Researcher: The target is a glutaredoxin domain-containing protein from an Actinomycetota bacterium: MSDVTVYSTRLCPYCFQARRLLRRHGVEWEEHRLSRRSRERLAELSQGGRTFPQVLIDGRSVGGFAELRGLDRDGTLRQMLGRA

The starting design is a 93-residue minibinder: QDFISDEELEEALDDEDDREIIALLAKAASKKDKKAAAKLAAKAAAMMSDGNKKSKLEITKNGIIFIDPNGNKFVFYKSPKKLIKVYKKWKNQ

The two are predicted to dock like this:
């Protein structure tokens, strides 16, 4: 079972889309909300990401929503979340 | 039908940066001039999207709609009227 973490902020459409995508896969995630100004802290926590959201799977950054969506569309995300 | 909750809207008013976004949307929703409203909504959209200029917000009587760079739409907030009301209440405290 994969560990999924999302760093998000308020009033964030791409955070909403990321949650929706993850929910479609039936996964649970830990979510940590940061101030939208917290760019240095976000980069430290996400291995360099400076936009919201940032998604980590098993401690490795997959990037933001565009990257997550790309992994979903090519089937890689399903493999990364583990098979049951 | 996933959108920000009324609670999240009120929480956003406690933060200066999030409040500015709400103020822009409230002003946009109050404008009769559609070009002026679109400019304000575009500024709010850019702030919510880390400067992404291809994303948009449309303000309709049935909701505030976010449109991503690929043209996908979803409801960001259910009621422009309520957003205006909540902001005005906060402003008048």
């Amino acid at each position: 079972m994969s560990d999924v973490t999302v760093y998000s902020t308020r009033l964030c459409p791409y955070c909403f889309q990321a949650r929706r995508l993850l929910r479609r896969h039936g996964v649970e995630w830990e979510e940590h909300r940061l101030s939208r100004r917290s760019r240095e802290r976000l980069a430290e926590l996400s291995q360099g990401g400076r936009t919201f959201p940032q998604v980590l799977i098993d401690g490795r950054s997959v990037g933001g929503f565009a990257e997550l969506r790309g992994l979903d569309r090519d089937g890689t995300l399903r493999q990364m979340l583990g098979r049951a | 039908q996933d959108f920000i909750s009324d609670e999240e809207l009120e929480e956003a008013l406690d933060d200066e940066d999030d409040r500015e976004i709400i103020a822009l949307l409230a002003k946009a929703a109050s404008k009769k001039d559609k070009k002026a409203a679109a400019k304000l909504a575009a500024k709010a959209a850019a702030m919510m999207s880390d400067g992404n200029k291809k994303s948009k917000l449309e303000i309709t009587k049935n909701g505030i709609i976010f449109i991503d760079p690929n043209g996908n739409k979803f409801v960001f907030y259910k009621s422009p009227k309520k957003l205006i009301k909540v902001y005005k209440k906060w402003k008048n405290q």

Where do they meet?

Modeller: On the target, Leu11, Pro13, Tyr14, Phe16 and Phe52 offer nonpolar surface, alongside the positively charged Arg10, Arg33, Arg36, Arg37 and Arg39. All structures and binding effects here are computed, with no experimental test. Each round edits the binder and is compared with the baseline, the best design so far.

Researcher: The first round is Asp18Gly + Ser55Gln. Asp18 touches target Leu11 and forms salt bridges with Arg10 and Arg36, while Ser55 hydrogen-bonds to target Tyr14. What happens?

Modeller: The pair is expected to hurt, so the baseline stays. Gln55 keeps the hydrogen bond and adds packing, but Gly18 only grazes target Leu11. The lost salt bridges may be responsible, though the edits aren't separated.

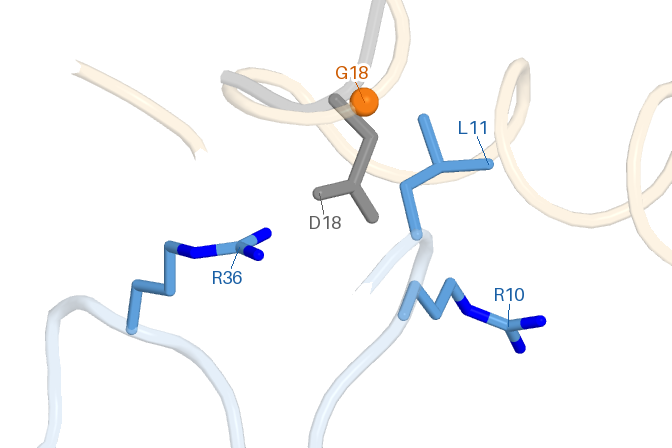
Asp18Gly near target Arg10, Leu11 and Arg36, with the old side chain gray, the new orange and target residues blue. These views use one predicted model apiece and draw its polar contacts as dashes; some don't hold up in repeat predictions, and the text doesn't count them.

Researcher: What about Asp17Tyr + Asn72Asp? Asp17 lies against target Arg36 and Arg37, pairing with the latter's charge. Asn72 just brushes target Arg69.

Modeller: This is a better predicted binder and becomes the baseline. Tyr17 rests against both arginines, binder Asp15 picks up target Ser35 and Arg37, and Asp72 makes no lasting contact. Aromatic rings stack well on arginine, which may explain the gain, but neither edit can claim it alone.

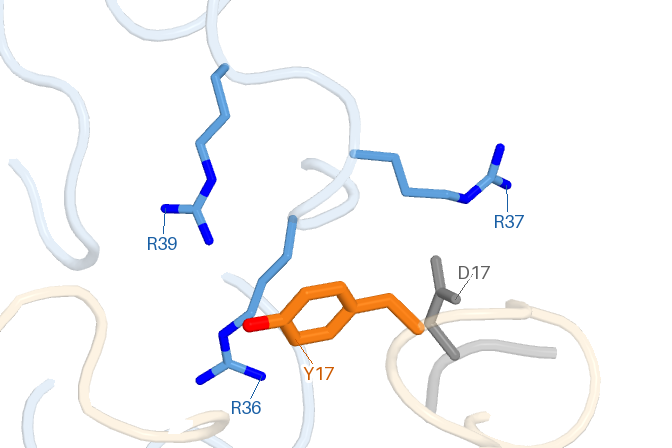
Asp17Tyr with target Arg36, Arg37 and Arg39.

Researcher: And Met48Arg? The methionine packs against target Pro13, and its backbone hydrogen-bonds to Arg36.

Modeller: The modelled interaction gets weaker. Arg48 keeps that bond and adds one to target Leu11's backbone, but gives up Pro13 and puts positive charge beside Arg36, which loses its salt bridge to binder Asp50. Repulsion and lost nonpolar packing probably both count.

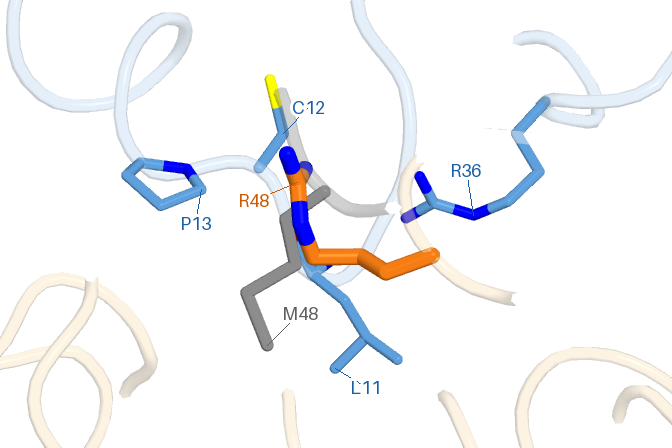
Met48Arg with target Leu11, Cys12, Pro13 and Arg36.

Researcher: Next is Phe3Ala + Phe66Met. Phe3 hardly reaches target Phe16, while Phe66 sits against target Pro13 and Tyr14.

Modeller: Predicted affinity is much lower. Ala3 does contact target Phe16, but Met66 holds only Pro13, and binder Tyr17 slips off target Arg37. A flexible chain may replace the ring at 66 poorly, although either edit could be responsible.

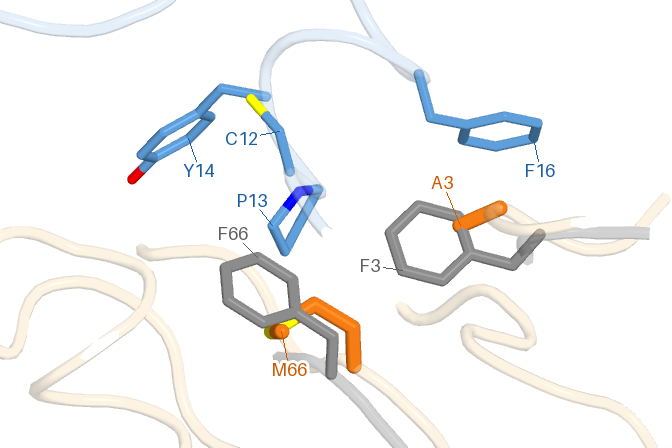
Phe66Met and Phe3Ala with target Cys12, Pro13, Tyr14 and Phe16.

Researcher: How does Asp68Tyr fare? In the baseline, Asp68 hydrogen-bonds to target Gln17.

Modeller: It is predicted to strengthen binding and is carried forward. Tyr68 covers target Pro13, Tyr14 and Gln17 and hydrogen-bonds to Pro13's backbone. Tyrosine probably suits this patch because its ring buries surface while its hydroxyl can satisfy a polar group.

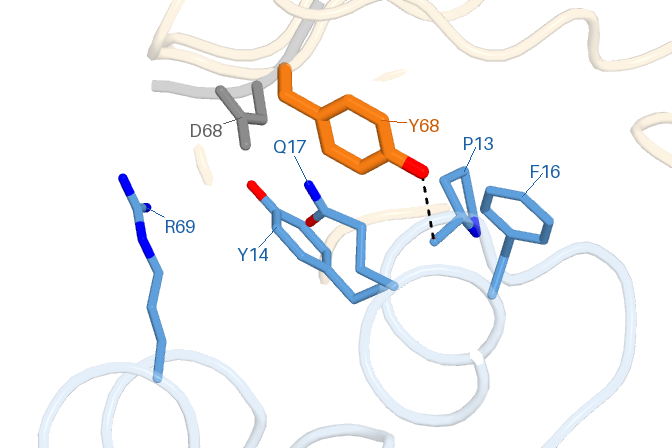
Asp68Tyr with target Pro13, Tyr14, Phe16, Gln17 and Arg69.

Researcher: Now Asp18Phe + Asp50Ala. Asp18 contacts target Leu11 and pairs with Arg36. Asp50 forms salt bridges with target Arg36 and Arg39, touches Thr51 and hydrogen-bonds to Phe52's backbone.

Modeller: These are expected to hurt badly. No reliable binding arrangement emerges, so there are no new contacts to read. Removing both acids plausibly leaves the target's arginines short of partners.

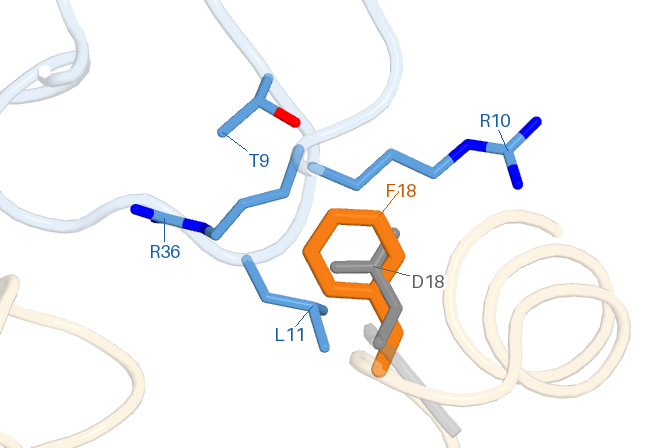
Asp18Phe with target Thr9, Arg10, Leu11 and Arg36.

Researcher: What of Asp50Leu + Phe74Ile? Asp50 has those same partners, and Phe74 lies against target Pro13 and Phe16.

Modeller: This is a far poorer predicted binder, again with an uncertain placement. Leucine resembles aspartate in shape, but its side chain can form neither salt bridges nor hydrogen bonds. Losing the ring at 74 may contribute too.

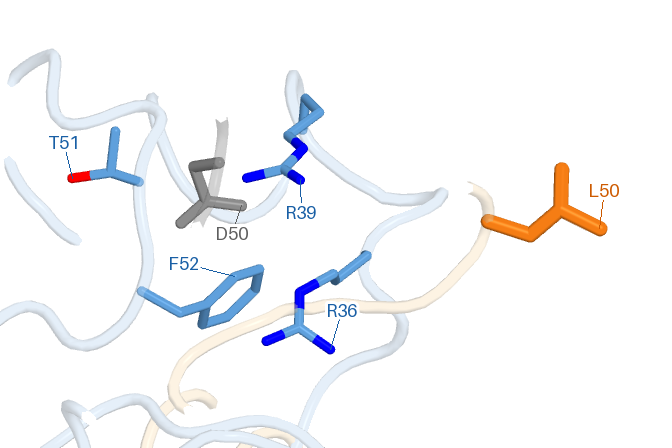
Asp50Leu, overlaid on the earlier design's pose, with target Arg36, Arg39, Thr51 and Phe52.

Researcher: And Gln1Leu + Met48Asn? Gln1 skims target Phe16. Met48 has its Pro13 packing and backbone bond to Arg36 on the target.

Modeller: The modelled interaction gets much weaker, and the binder shifts. Leu1 finds no steady partner. Asn48 bonds to target Leu11's backbone but loses both of methionine's contacts. As with arginine, a polar side chain seems a poor substitute there, though this round doesn't isolate it.

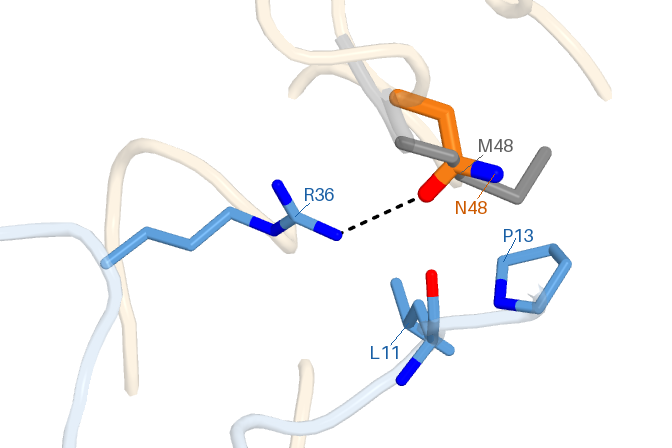
Met48Asn with target Leu11, Pro13 and Arg36.

Researcher: Take Tyr17Glu + Tyr68Asp. Tyr17 leans on target Arg36 and Arg37, and Tyr68 covers target Pro13, Tyr14 and Gln17.

Modeller: Together they are predicted to weaken binding. Glu17 touches only target Arg37. Asp68 bonds to target Gln17 and forms a salt bridge with Arg69, but leaves Pro13 and Tyr14. That reverses an earlier gain, suggesting the ring at 68 is worth more than the charge pair.

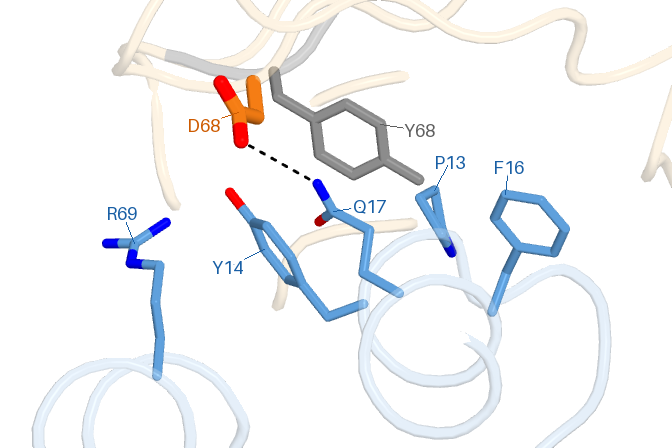
Tyr68Asp with target Pro13, Tyr14, Phe16, Gln17 and Arg69.

Researcher: What about Asp15Pro + Asp50Phe? Asp15 hydrogen-bonds to target Ser35, and Asp50 bridges target Arg36 and Arg39.

Modeller: Predicted affinity is far lower, and the binder cannot be placed with confidence. Proline may distort its loop, but the recurring feature is a nonpolar residue at 50, where the target appears to need a polar partner.

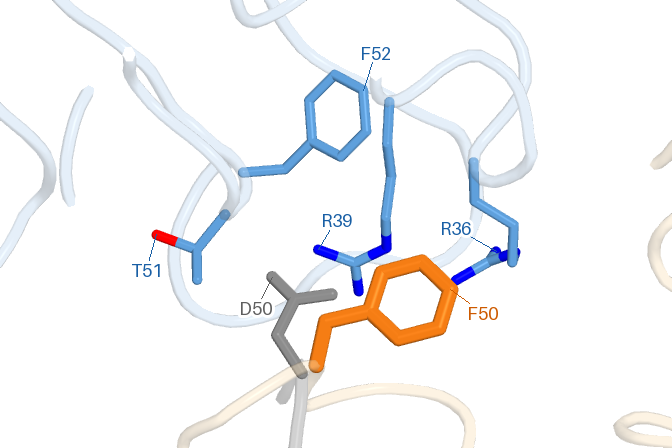
Asp50Phe with target Arg36, Arg39, Thr51 and Phe52.

Researcher: And Asp18Arg alone, replacing the acid that touches target Leu11 and pairs with Arg36?

Modeller: That is a poorer predicted binder. Arg18 packs against target Arg10 and Leu11, but brings its positive charge close to Arg10 and loses the salt bridge. This single edit supports the idea that an acid belongs between these arginines.

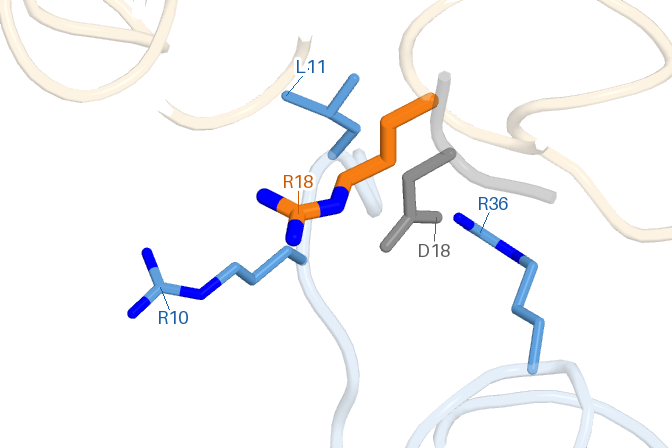
Asp18Arg with target Arg10, Leu11 and Arg36.

Researcher: Next, Glu16Tyr + Asp50His. Glu16 has a salt bridge with target Arg37, and Asp50 engages target Arg36, Arg39, Thr51 and Phe52.

Modeller: The modelled interaction gets weaker. Tyr16 has no stable contact. His50 loses the salt bridges, yet packs against target Thr51 and Phe52 and keeps the bond to Phe52's backbone. That bond may be why the setback is milder than in rounds with a nonpolar residue at 50, although the accompanying edits differ.

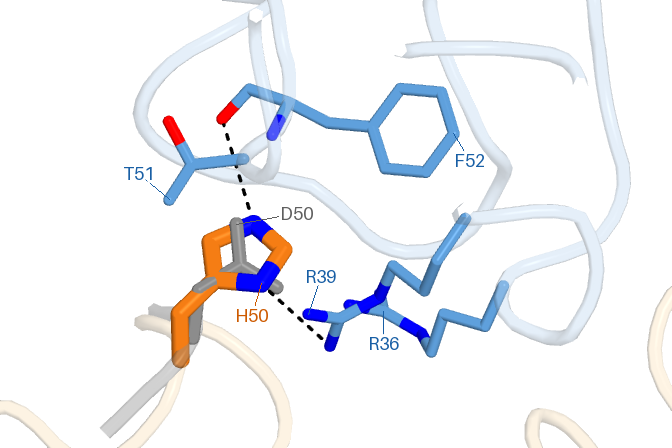
Asp50His with target Arg36, Arg39, Thr51 and Phe52.

Researcher: How about Ala12Glu + Tyr17Gln? Ala12 sits against target Leu11, and Tyr17 against target Arg36 and Arg37.

Modeller: They are predicted to weaken binding sharply, even though Glu12 gains a salt bridge with target Arg10 and Gln17 on the binder still touches Arg36 and Arg37. Binder Met48 and Asp50 lose their bonds to Arg36, and binder Glu11 loses target Arg33. Those losses may outweigh the new bridge.

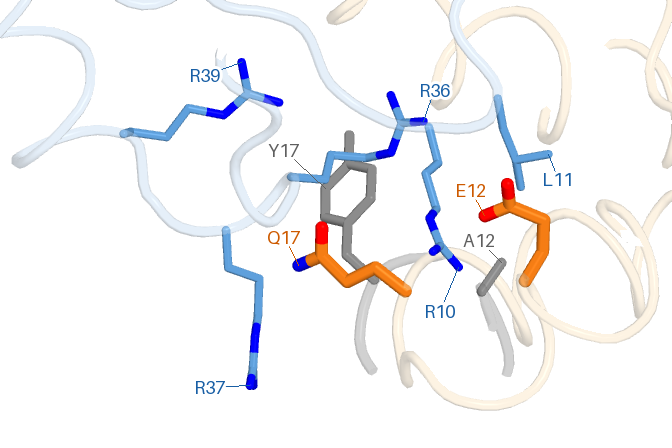
Tyr17Gln and Ala12Glu with target Arg10, Leu11, Arg36, Arg37 and Arg39.

Researcher: And Tyr17Glu + Asn52Trp? Tyr17 has the same arginine contacts, and Asn52 hydrogen-bonds to target Tyr14.

Modeller: This pair is expected to hurt. Trp52 trades the hydrogen bond for packing on target Tyr14 and Ala66. Glu17 touches both arginines without forming a salt bridge. Whenever Tyr17 is replaced, target Arg36 loses its bonds to binder Met48 and Asp50, so the ring may help position it.

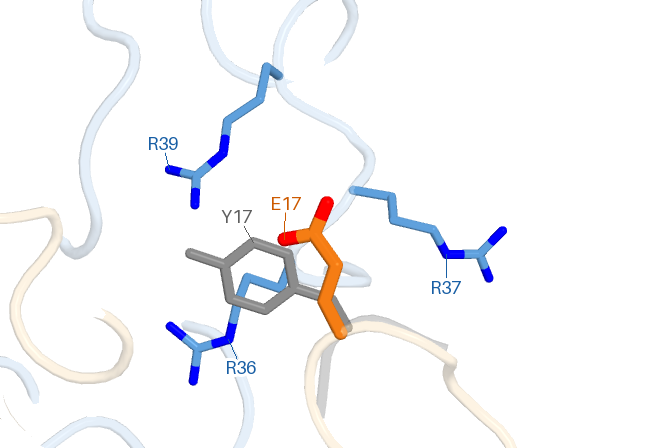
Tyr17Glu with target Arg36, Arg37 and Arg39.

Researcher: What do Lys27Glu + Met47Glu do? Lys27 has no regular partner on the target, and Met47 only grazes its Arg36.

Modeller: Predicted affinity is lower. Glu27 stays out of contact. Glu47 pairs with target Arg37, but binder Glu16 loses that same partner, and binder Asp15 and Met48 each lose a hydrogen bond. The added acid seems merely to displace an existing one.

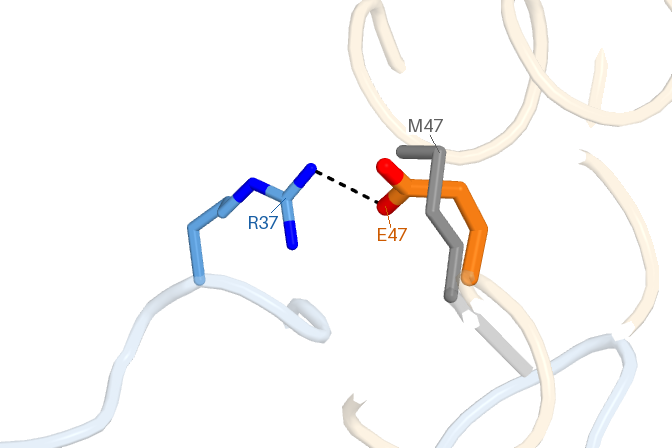
Met47Glu with target Arg37.

Researcher: Then Glu16Asn + Met48Arg. Glu16 pairs with target Arg37, while Met48 contacts target Pro13 and Arg36.

Modeller: This is a much poorer predicted binder, and it docks differently. Asn16 makes no lasting contact. Arg48 packs and hydrogen-bonds with target Leu11 and Arg36, but again sits near Arg36's like charge. Losing Glu16's salt bridge may compound that, though the baseline has changed since Met48Arg appeared alone.

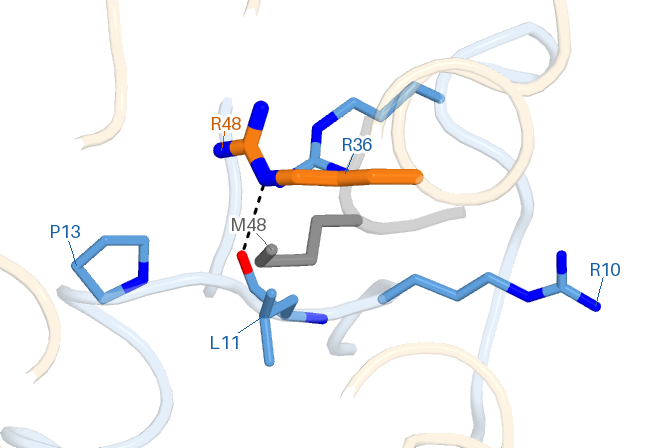
Met48Arg, with the old binder overlaid on the new pose, near target Arg10, Leu11, Pro13 and Arg36.

Researcher: What about Ser55Asn + Phe76Val? Ser55 hydrogen-bonds to target Tyr14, and Phe76 rests against target Leu11.

Modeller: The modelled interaction gets stronger, and this becomes the baseline. Asn55 both bonds to and packs against target Tyr14, while Val76 has no steady contact. The extra packing may help, but Gln55 made similar contacts in a pair expected to hurt, so the contacts don't settle the cause.

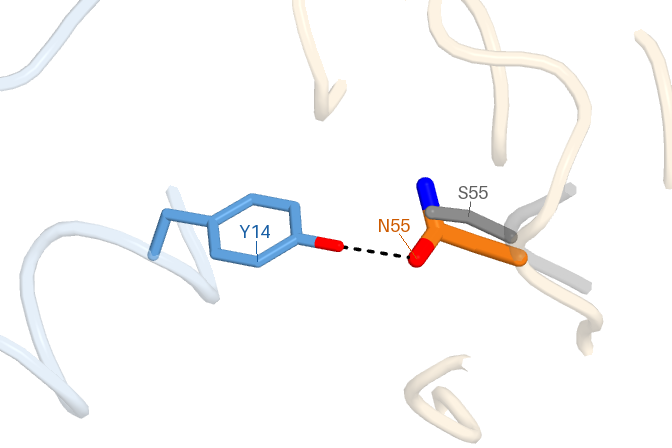
Ser55Asn with target Tyr14.

Researcher: Which design is best overall?

Modeller: That one, carrying Asp17Tyr + Ser55Asn + Asp68Tyr + Asn72Asp + Phe76Val. It is a far better predicted binder than the start, with a confidently modelled interface: QDFISDEELEEALDDEYDREIIALLAKAASKKDKKAAAKLAAKAAAMMSDGNKKNKLEITKNGIIFIYPNGDKFVVYKSPKKLIKVYKKWKNQ

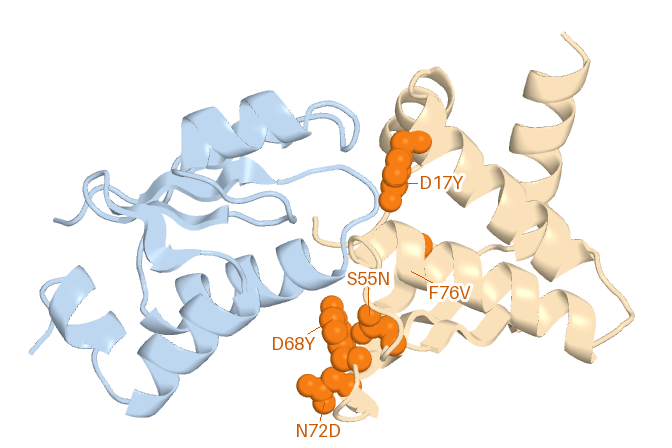
The final complex, with the target pale blue, the binder pale orange and side chains that differ from the start as orange spheres.

Researcher: So what does this target want from a binder?

Modeller: The predictions favor nonpolar packing flanked by well-placed acids. Binder Ala12, Ile21, Ile22 and Met48 surround target Leu11, while Met48, Phe66, Tyr68 and Phe74 cover target Pro13. Tyrosine at 68 has the clearest support. Paired edits also point to tyrosine at 17, against target Arg36 and Arg37, and a small polar residue at 55, bonding to target Tyr14.

Among the acids, the predictions favor Asp50, which joins target Arg36, Arg39 and the Phe52 backbone, and Asp18, beside target Arg10 and Arg36. They argue against nonpolar residues at 50, positive charge at 18 or 48, a small polar residue at 48, and new salt bridges that come at the cost of existing contacts.